# Reading a Helical Binder Against the Tyrosine and Arginine Surface of a PadR Regulator

The target is a PadR family transcriptional regulator from Bacillota, and the binder is a small helical protein of 92 residues. The site poses a mixed chemical problem. Part of it is rich in glycine and proline, which offer a partner little side chain to hold. Beside that lie tyrosines, which can both pack and hydrogen bond, and a loop carrying three positive charges in a row. A binder therefore has to fit closely in one place, satisfy polar groups in another and answer positive charge in a third. Every structure and every binding effect described here is a computed prediction; nothing has been measured.

Target sequence: MSYSDSPMTEAMYYILLALMNPNHGYQLMALIDQVSKGRIKMGPGTLYGVLTRLQKDELIVIVNDDGRRKTYAITEDGKAALKTEYKRLKDMIKDGSLLEERQ

Starting binder sequence: SEEQIKILKVFKDVIEEYLEKREEYPSTAAAAKVIYSKVKKELEEKGFSEDEYRDLMQQLVIVLGTPPEEFDEALEDFVKWLKKEIKELENQ

Structure prediction before any mutation:
Amino acid sequence: MSYSDSPMTEAMYYILLALMNPNHGYQLMALIDQVSKGRIKMGPGTLYGVLTRLQKDELIVIVNDDGRRKTYAITEDGKAALKTEYKRLKDMIKDGSLLEERQ
Amino acid sequence: SEEQIKILKVFKDVIEEYLEKREEYPSTAAAAKVIYSKVKKELEEKGFSEDEYRDLMQQLVIVLGTPPEEFDEALEDFVKWLKKEIKELENQ
Repeated sequence: MSYSDSPMTEAMYYILLALMNPNHGYQLMALIDQVSKGRIKMGPGTLYGVLTRLQKDELIVIVNDDGRRKTYAITEDGKAALKTEYKRLKDMIKDGSLLEERQ
Repeated sequence: SEEQIKILKVFKDVIEEYLEKREEYPSTAAAAKVIYSKVKKELEEKGFSEDEYRDLMQQLVIVLGTPPEEFDEALEDFVKWLKKEIKELENQ
């Protein structure tokens, strides 16, 4: 028996979500801050560490490199991983619905 | 805080110096070693404790491990982020 997959980290989730449209490094930090309404404060180490990991796992790829800036895009495997995690989170919210009824 | 701003500026200044002089380094590995050592030395000389910069140093170490093709870009983005953080703290 083996298990090989850890749950997707919050950083991985938001980076993949932001790369549903191709983008480059610094802009991802700004976009994630905006999308999360300030809840996610992603630093450059977290950003580039996760980008390297996601490229190695083939969940993202570089689609343009003009010598100065690299543009990343989500792959089909990345979209599948993102959708799987989205469903997991939806199920967790549904399972916790009693918290809304008893407030 | 004034102390947090001083720490952020050490990182910014050392990285900017590298970016100005990048041609002087034989590899990104050599540059990474120098950047790390200079940042650590300056923080220690200014009397900061490791607890005060541990998280930021960890961010730097990860960025310094970026593949050579992305190394300068990652450091440029780090400087942009540092400038934004400094500005936000100055506005508190």

In the starting model, the binder meets the target mainly through its helices 3 and 4. Helix 3 lies near the target's P44 and G45. Helix 4 runs past the target's Y48 and Y26 and alongside its basic loop, R68, R69 and K70. Each variant below is built on the parent, meaning the best design so far.

## Helix 4 beside the basic loop

The first variant is Q59->E/I62->D/D77->E/K87->E. It is likely, relative to the parent, strongly detrimental to binding the target. In the parent, Q59 and I62 on helix 3 pack on the target's G45, and Q59 also hydrogen bonds to that residue's backbone. D77 on helix 4 hydrogen bonds to Y48 and to the backbone of Y26, and pairs its charge with R69. K87 has no steady contact. The model finds no trustworthy placement for the variant, so there are no new contacts to read. One plausible strain is the charge that I62->D puts where a greasy side chain met glycine, but four changes arrive together and none can be singled out.

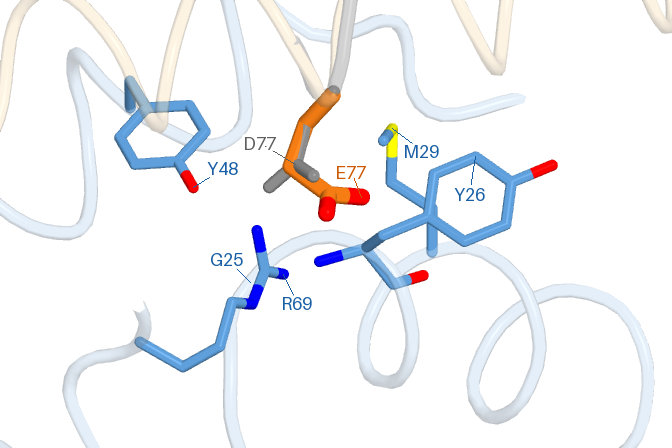
Close-up of D77->E near the target's G25, Y26, M29, Y48 and R69, with the variant laid onto the earlier design's pose; the old side chain is gray, the new one orange and the target's residues blue. The close-ups each come from a single predicted structure, whose polar contacts are dashed; some don't hold up in repeat predictions, and the text doesn't count them.

Next comes A74->T/D77->E, again on the starting design. It would seem that this pair leaves affinity for the target much lower. A74 is a small helix 4 residue packed on the target's Y48, one of the residues D77 also touches. Both substitutions add bulk, and a close fit around the tyrosine may not have room for it. The binding pose is again too uncertain to show which of the two matters more.

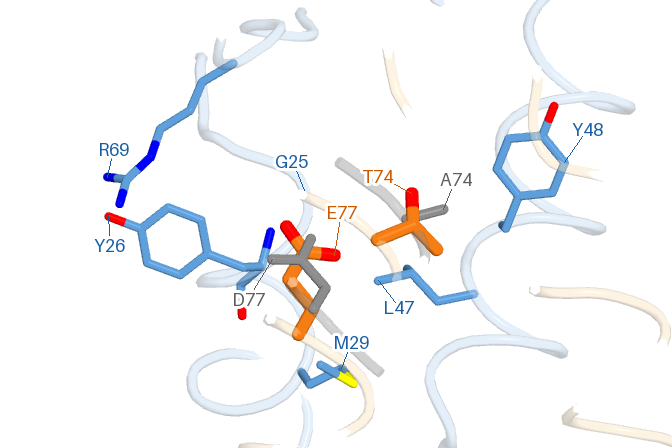
Close-up of D77->E and A74->T with the target's G25, Y26, M29, L47, Y48 and R69.

The third variant changes one residue, E69->K, at the start of helix 4. For this variant, we'd expect binding to be much weaker than the parent's. E69 meets the target's K70 through a hydrogen bond from its own backbone, a contact that does not depend directly on the side chain. The substitution does, however, swap a negative charge for a positive one beside a lysine, and repulsion there is a reasonable inference. No reliable pose emerges to confirm it.

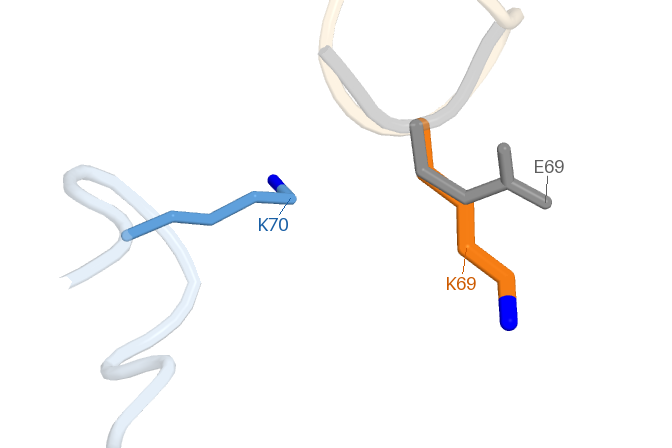
Close-up of E69->K beside the target's K70, with the variant laid onto the earlier design's pose.

The parent is still the starting design for Q59->E/A74->K/D77->E/K80->L. Per the model, this set probably impairs recognition of the target severely. Besides the contacts of Q59, A74 and D77 already described, it alters K80, which packs on the target's Y26 but sits uncomfortably close to the like-charged R69. Removing that lysine might have eased the repulsion, yet A74->K brings a long, charged side chain to the spot where alanine met Y48. That could be costly, though the combination hides each share and the model offers no dependable pose.

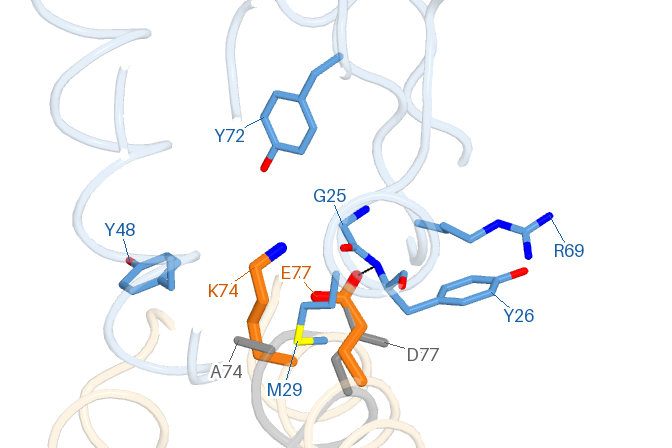
Close-up of D77->E and A74->K with the target's G25, Y26, M29, Y48, R69 and Y72.

E73->K is a single substitution in the middle of the charged contact. It is likely, relative to the parent, strongly detrimental to binding the target. E73 forms salt bridges with the target's R69 and K70, packs on R69 and hydrogen bonds to the backbone of K70. Lysine reverses the charge, so attraction to two basic residues should become repulsion. The variant's placement is left unresolved, which is consistent with that reading without proving it.

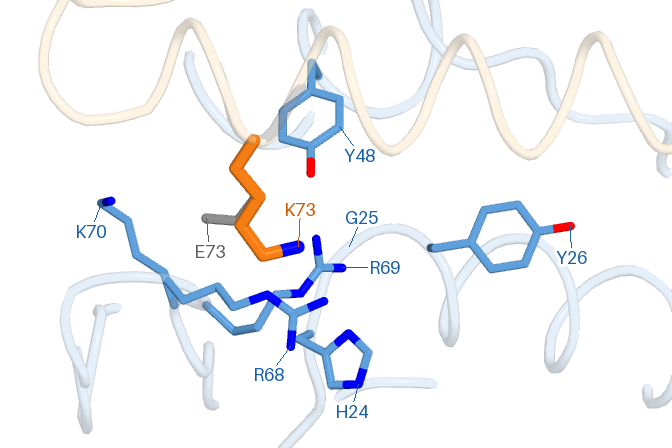
Close-up of E73->K near the target's H24, G25, Y26, Y48, R68, R69 and K70, with the variant laid onto the earlier design's pose.

## The proline contact and the loop before helix 4

F78->I moves to the side of helix 4 that faces the target's P44. It would seem that this substitution leaves affinity for the target lower. Here the model does give a clear pose, and the listed contact is unchanged: phenylalanine packs on P44, and so does isoleucine. The difference may lie in the quality of that packing, since isoleucine is smaller and lacks the flat aromatic ring.

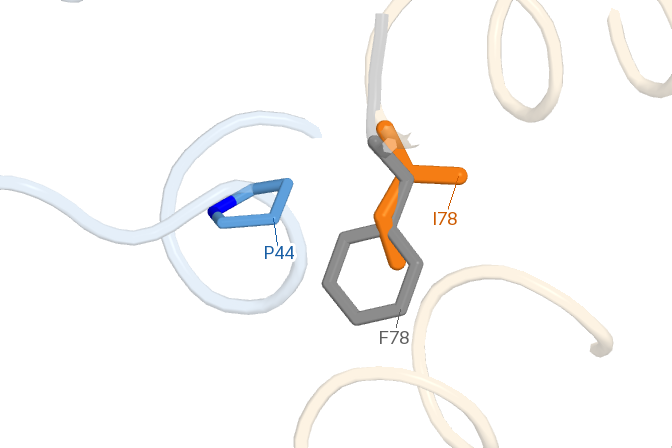
Close-up of F78->I against the target's P44.

The next variant, T66->V/E73->Q, pairs the loop before helix 4 with the charged position. For this variant, we'd expect binding to be stronger than the parent's. T66 has only marginal contact with the target's Y48, whereas V66 packs on it, as suits a greasier side chain beside an aromatic ring. Q73 gives up the salt bridges of E73 but keeps the hydrogen bond to the backbone of K70, packs on R69 and K70, and adds hydrogen bonds to Y48 and Y72. Binder residue E69 now packs on K70 as well. The two substitutions are not separated, so the gain belongs to the pair. Both are carried forward, and this design becomes the parent.

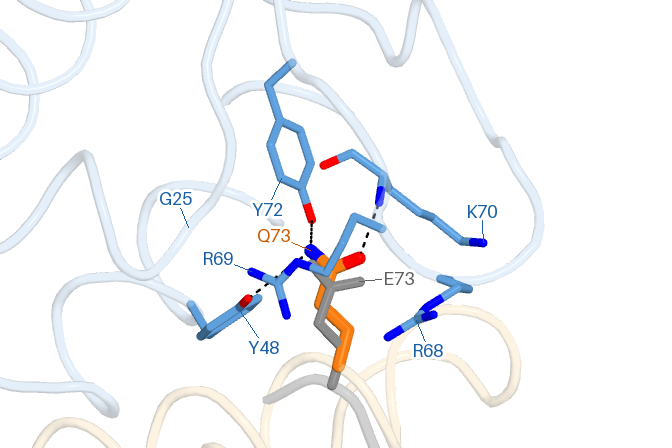
Close-up of E73->Q with the target's G25, Y48, R68, R69, K70 and Y72.

On this new parent, I62->A/D77->H is tried. Per the model, the pair probably impairs recognition of the target severely. I62->A shrinks the side chain that packs on G45, while D77->H removes the negative charge that faces R69 and also hydrogen bonds to Y48 and the backbone of Y26. Losing that charge is a likely contributor, but the two effects cannot be told apart, and no firm pose is available.

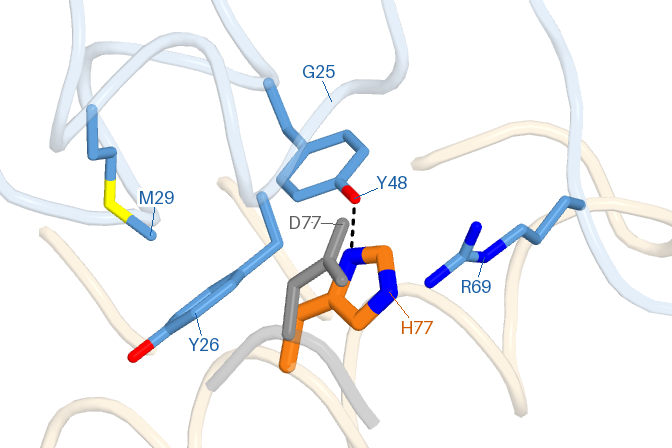
Close-up of D77->H with the target's G25, Y26, M29, Y48 and R69.

V66->Y returns to the loop with a single, much larger side chain. It is likely, relative to the parent, strongly detrimental to binding the target. Judged only at its own position it looks attractive: Y66 still packs on Y48 and gains a hydrogen bond to T52. The cost appears next door, where binder residue E70 loses its hydrogen bonds to the target's Q55 and Y72, and E69 no longer packs on K70. The extra bulk has probably disturbed those neighbors.

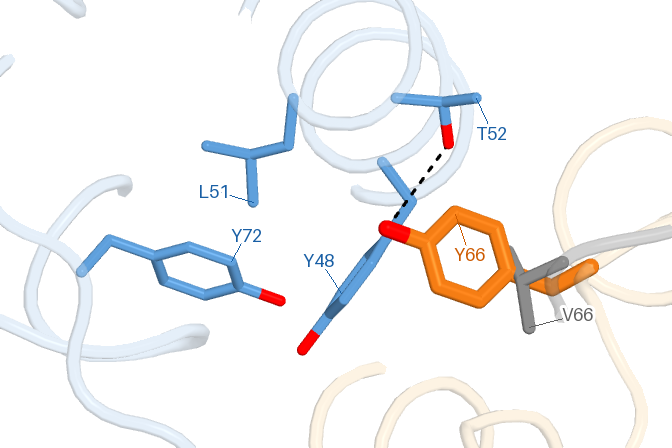
Close-up of V66->Y with the target's Y48, L51, T52 and Y72.

## Along the face of helix 4

Four helix 4 positions change together in Q73->M/D77->I/F78->M/K80->A. It would seem that this set leaves affinity for the target much lower. Q73 and D77 supply polar contacts to the tyrosines and the basic loop, F78 packs on P44, and K80 packs on Y26. Methionine and isoleucine cannot replace the side-chain hydrogen bonds or the charge, which probably matters here. No convincing pose exists to divide the blame.

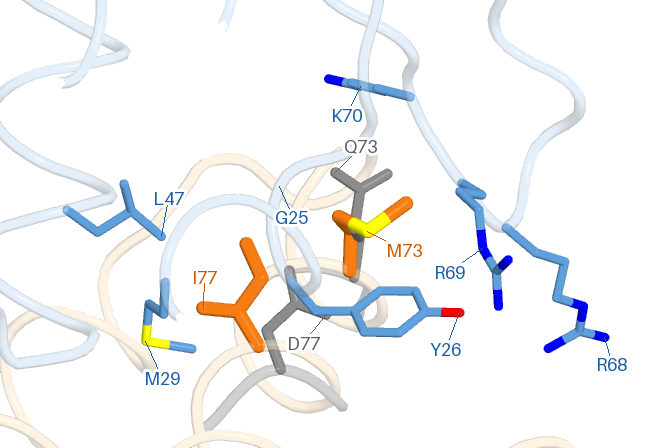
Close-up of D77->I and Q73->M with the target's G25, Y26, M29, L47, R68, R69 and K70.

E69->I/D77->E follows. For this variant, we'd expect binding to be much weaker than the parent's. In the parent, E69 both packs on the target's K70 and hydrogen bonds to it through its backbone. Isoleucine takes away a negative charge near that lysine, a plausible loss. D77->E keeps its charge but lengthens the side chain within a closely packed group of contacts. The model cannot place the variant with confidence, so the contributions stay mixed.

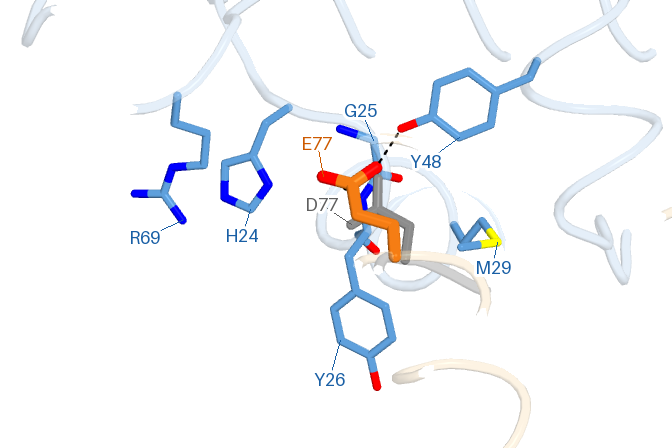
Close-up of D77->E with the target's H24, G25, Y26, M29, Y48 and R69.

The next variant is A74->Q/K84->N. Per the model, it probably impairs recognition of the target severely. K84 has only slight contact with the target's Y26 and D33, while A74 packs directly on Y48. The larger, polar glutamine at position 74 is therefore the more suspicious change, though that is an inference from the parent's contacts, as the variant itself has no settled pose.

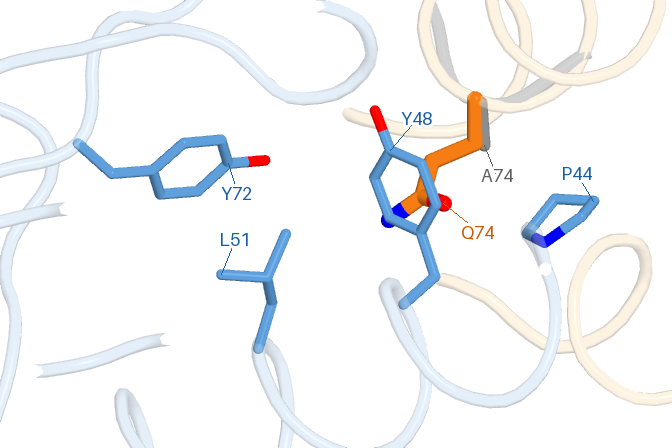
Close-up of A74->Q near the target's P44, Y48, L51 and Y72, with the variant laid onto the earlier design's pose.

E70->D keeps the charge and shortens the side chain. It is likely, relative to the parent, detrimental to binding the target. E70 hydrogen bonds to Q55 and Y72 and packs on the target's K70; D70 keeps only a salt bridge with K70. Q59 gains packing on G43 and a hydrogen bond to the backbone of T46, but V66 loses its packing on Y48, E69 its packing on K70, and D77 its salt bridge with R69. The shorter side chain probably no longer reaches Q55 and Y72.

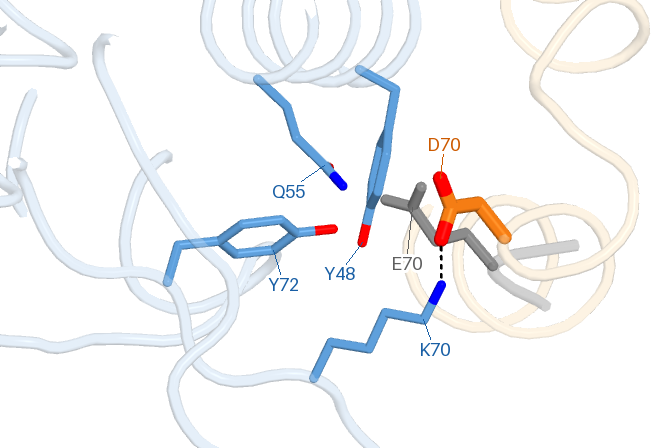
Close-up of E70->D with the target's Y48, Q55, K70 and Y72.

Another group follows: D77->A/F78->Y/K80->N/K84->R. It would seem that these substitutions leave affinity for the target much lower. F78->Y retains an aromatic ring near P44, and K84->R retains a positive charge at a marginal position. D77->A, by contrast, removes every polar side-chain contact D77 makes with Y26, Y48 and R69, so it is a natural suspect. With no reliable pose and four changes at once, it remains only that.

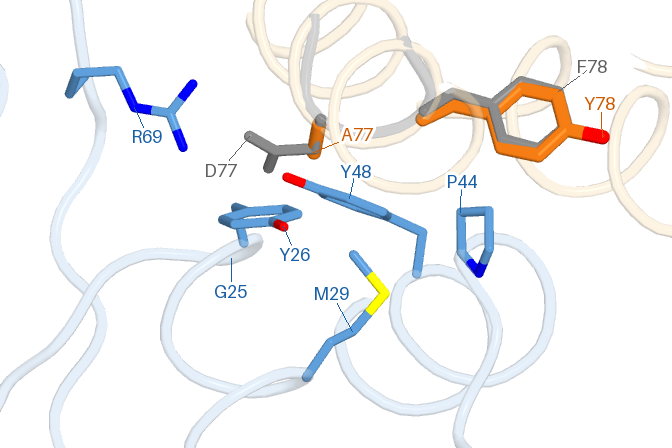
Close-up of D77->A and F78->Y near the target's G25, Y26, M29, P44, Y48 and R69, with the variant laid onto the earlier design's pose.

F78->K tests the proline contact alone. For this variant, we'd expect binding to be much weaker than the parent's. The phenylalanine that packs on P44 gives way to a flexible, charged side chain, and a charge is poorly suited to a nonpolar contact. The model no longer offers a confident pose.

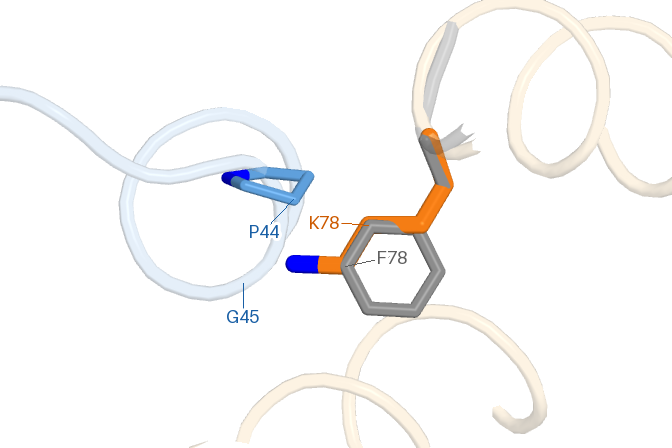
Close-up of F78->K near the target's P44 and G45, with the variant laid onto the earlier design's pose.

## Helix 3 at G45, and helix 4 toward the strands

I62->P is a single substitution on helix 3. Per the model, it probably enhances recognition of the target. Both the old isoleucine and the new proline pack on the target's G45, so the local contact does not explain the gain. Elsewhere, Q59 now packs on G43, and binder residue E70 packs on the target's own I62 rather than on K70. K80 is no longer crowded against the like-charged R69, which may help, while W81 loses its packing on M29. P62 is carried forward in the new parent.

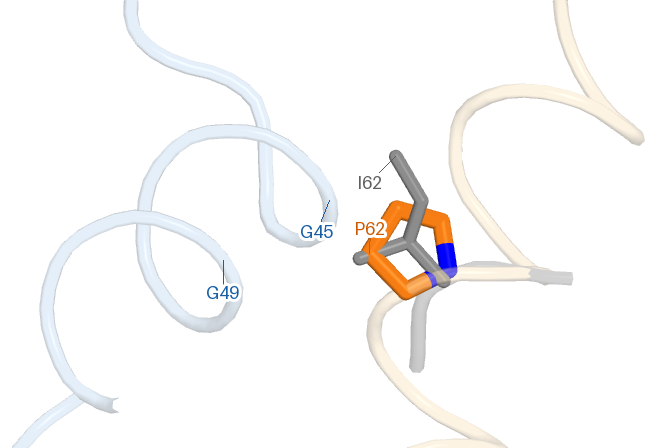
Close-up of I62->P with the target's G45 and G49.

The next variant is L8->A/K46->R/E70->M/Q73->D. It is likely, relative to the parent, beneficial for binding the target. Positions 8 and 46 have no steady contact before or after. M70 gives up the hydrogen bonds of E70 to Q55 and Y72, and its packing on the target's I62, but packs on T52, Q55 and Y72. D73 loses the hydrogen bonds to Y48 and Y72, yet keeps its packing on R69 and K70 and its hydrogen bond to the backbone of K70, and adds a salt bridge with R69. Binder residue P67 also packs on T52. Restored charge pairing at position 73 is a sensible partial explanation, but the gain belongs to the set. All four substitutions are kept.

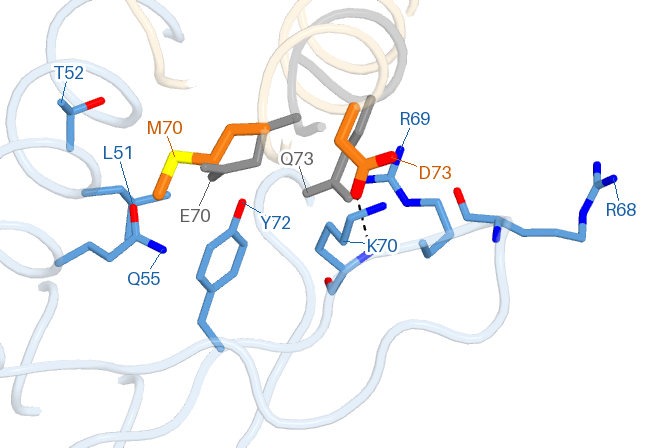
Close-up of Q73->D and E70->M with the target's L51, T52, Q55, R68, R69, K70 and Y72.

## The assembled interface

This last variant is the overall best, and its predicted binding is much stronger than the starting design's. It carries L8->A, K46->R, I62->P, T66->V, E70->M and, at position 73, aspartate in place of the original glutamate.

Final binder sequence: SEEQIKIAKVFKDVIEEYLEKREEYPSTAAAAKVIYSKVKKELEERGFSEDEYRDLMQQLVPVLGVPPEMFDDALEDFVKWLKKEIKELENQ

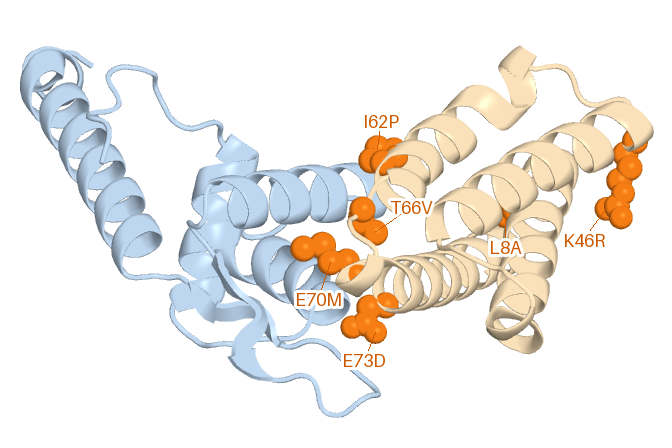
The whole final complex, with the target pale blue, the binder pale orange, and the side chains that differ from the start shown as orange spheres.

## What this target wants from a binder

The predictions favor negative charge facing the basic loop. In the final model D73, E76 and D77 all form salt bridges with the target's R69. At position 73, aspartate and glutamine both appear in improved combinations, while lysine alone is strongly unfavorable; an acidic or hydrogen-bonding side chain looks suitable, and a positive one should be avoided. Lysine also fares badly at position 69. Aspartate at 77 touches Y26, Y48 and R69 at once, and every variant that replaces it is predicted to be much weaker, though always alongside other changes.

Around the target's Y48, compact side chains are favored. Valine at 66 belongs to an improved pair, and tyrosine there is much worse. Alanine at 74 is best left small, with the caution that its larger replacements were never tried alone.

Against P44, the predictions favor phenylalanine at 78: isoleucine is weaker, and lysine much weaker. V63 and W81 also pack there but remain untested. At G45, proline at 62 is preferred to isoleucine for reasons the contacts leave open, while Q59 contributes a hydrogen bond to the backbone. Toward T52, Q55 and Y72, position 70 seems to need reach: shortening glutamate to aspartate hurts, whereas the longer methionine sits within an improved set.

The broader lesson is to judge a substitution by its neighbors as well as by its own contacts. Y66 gains a hydrogen bond and is still predicted to bind much less well.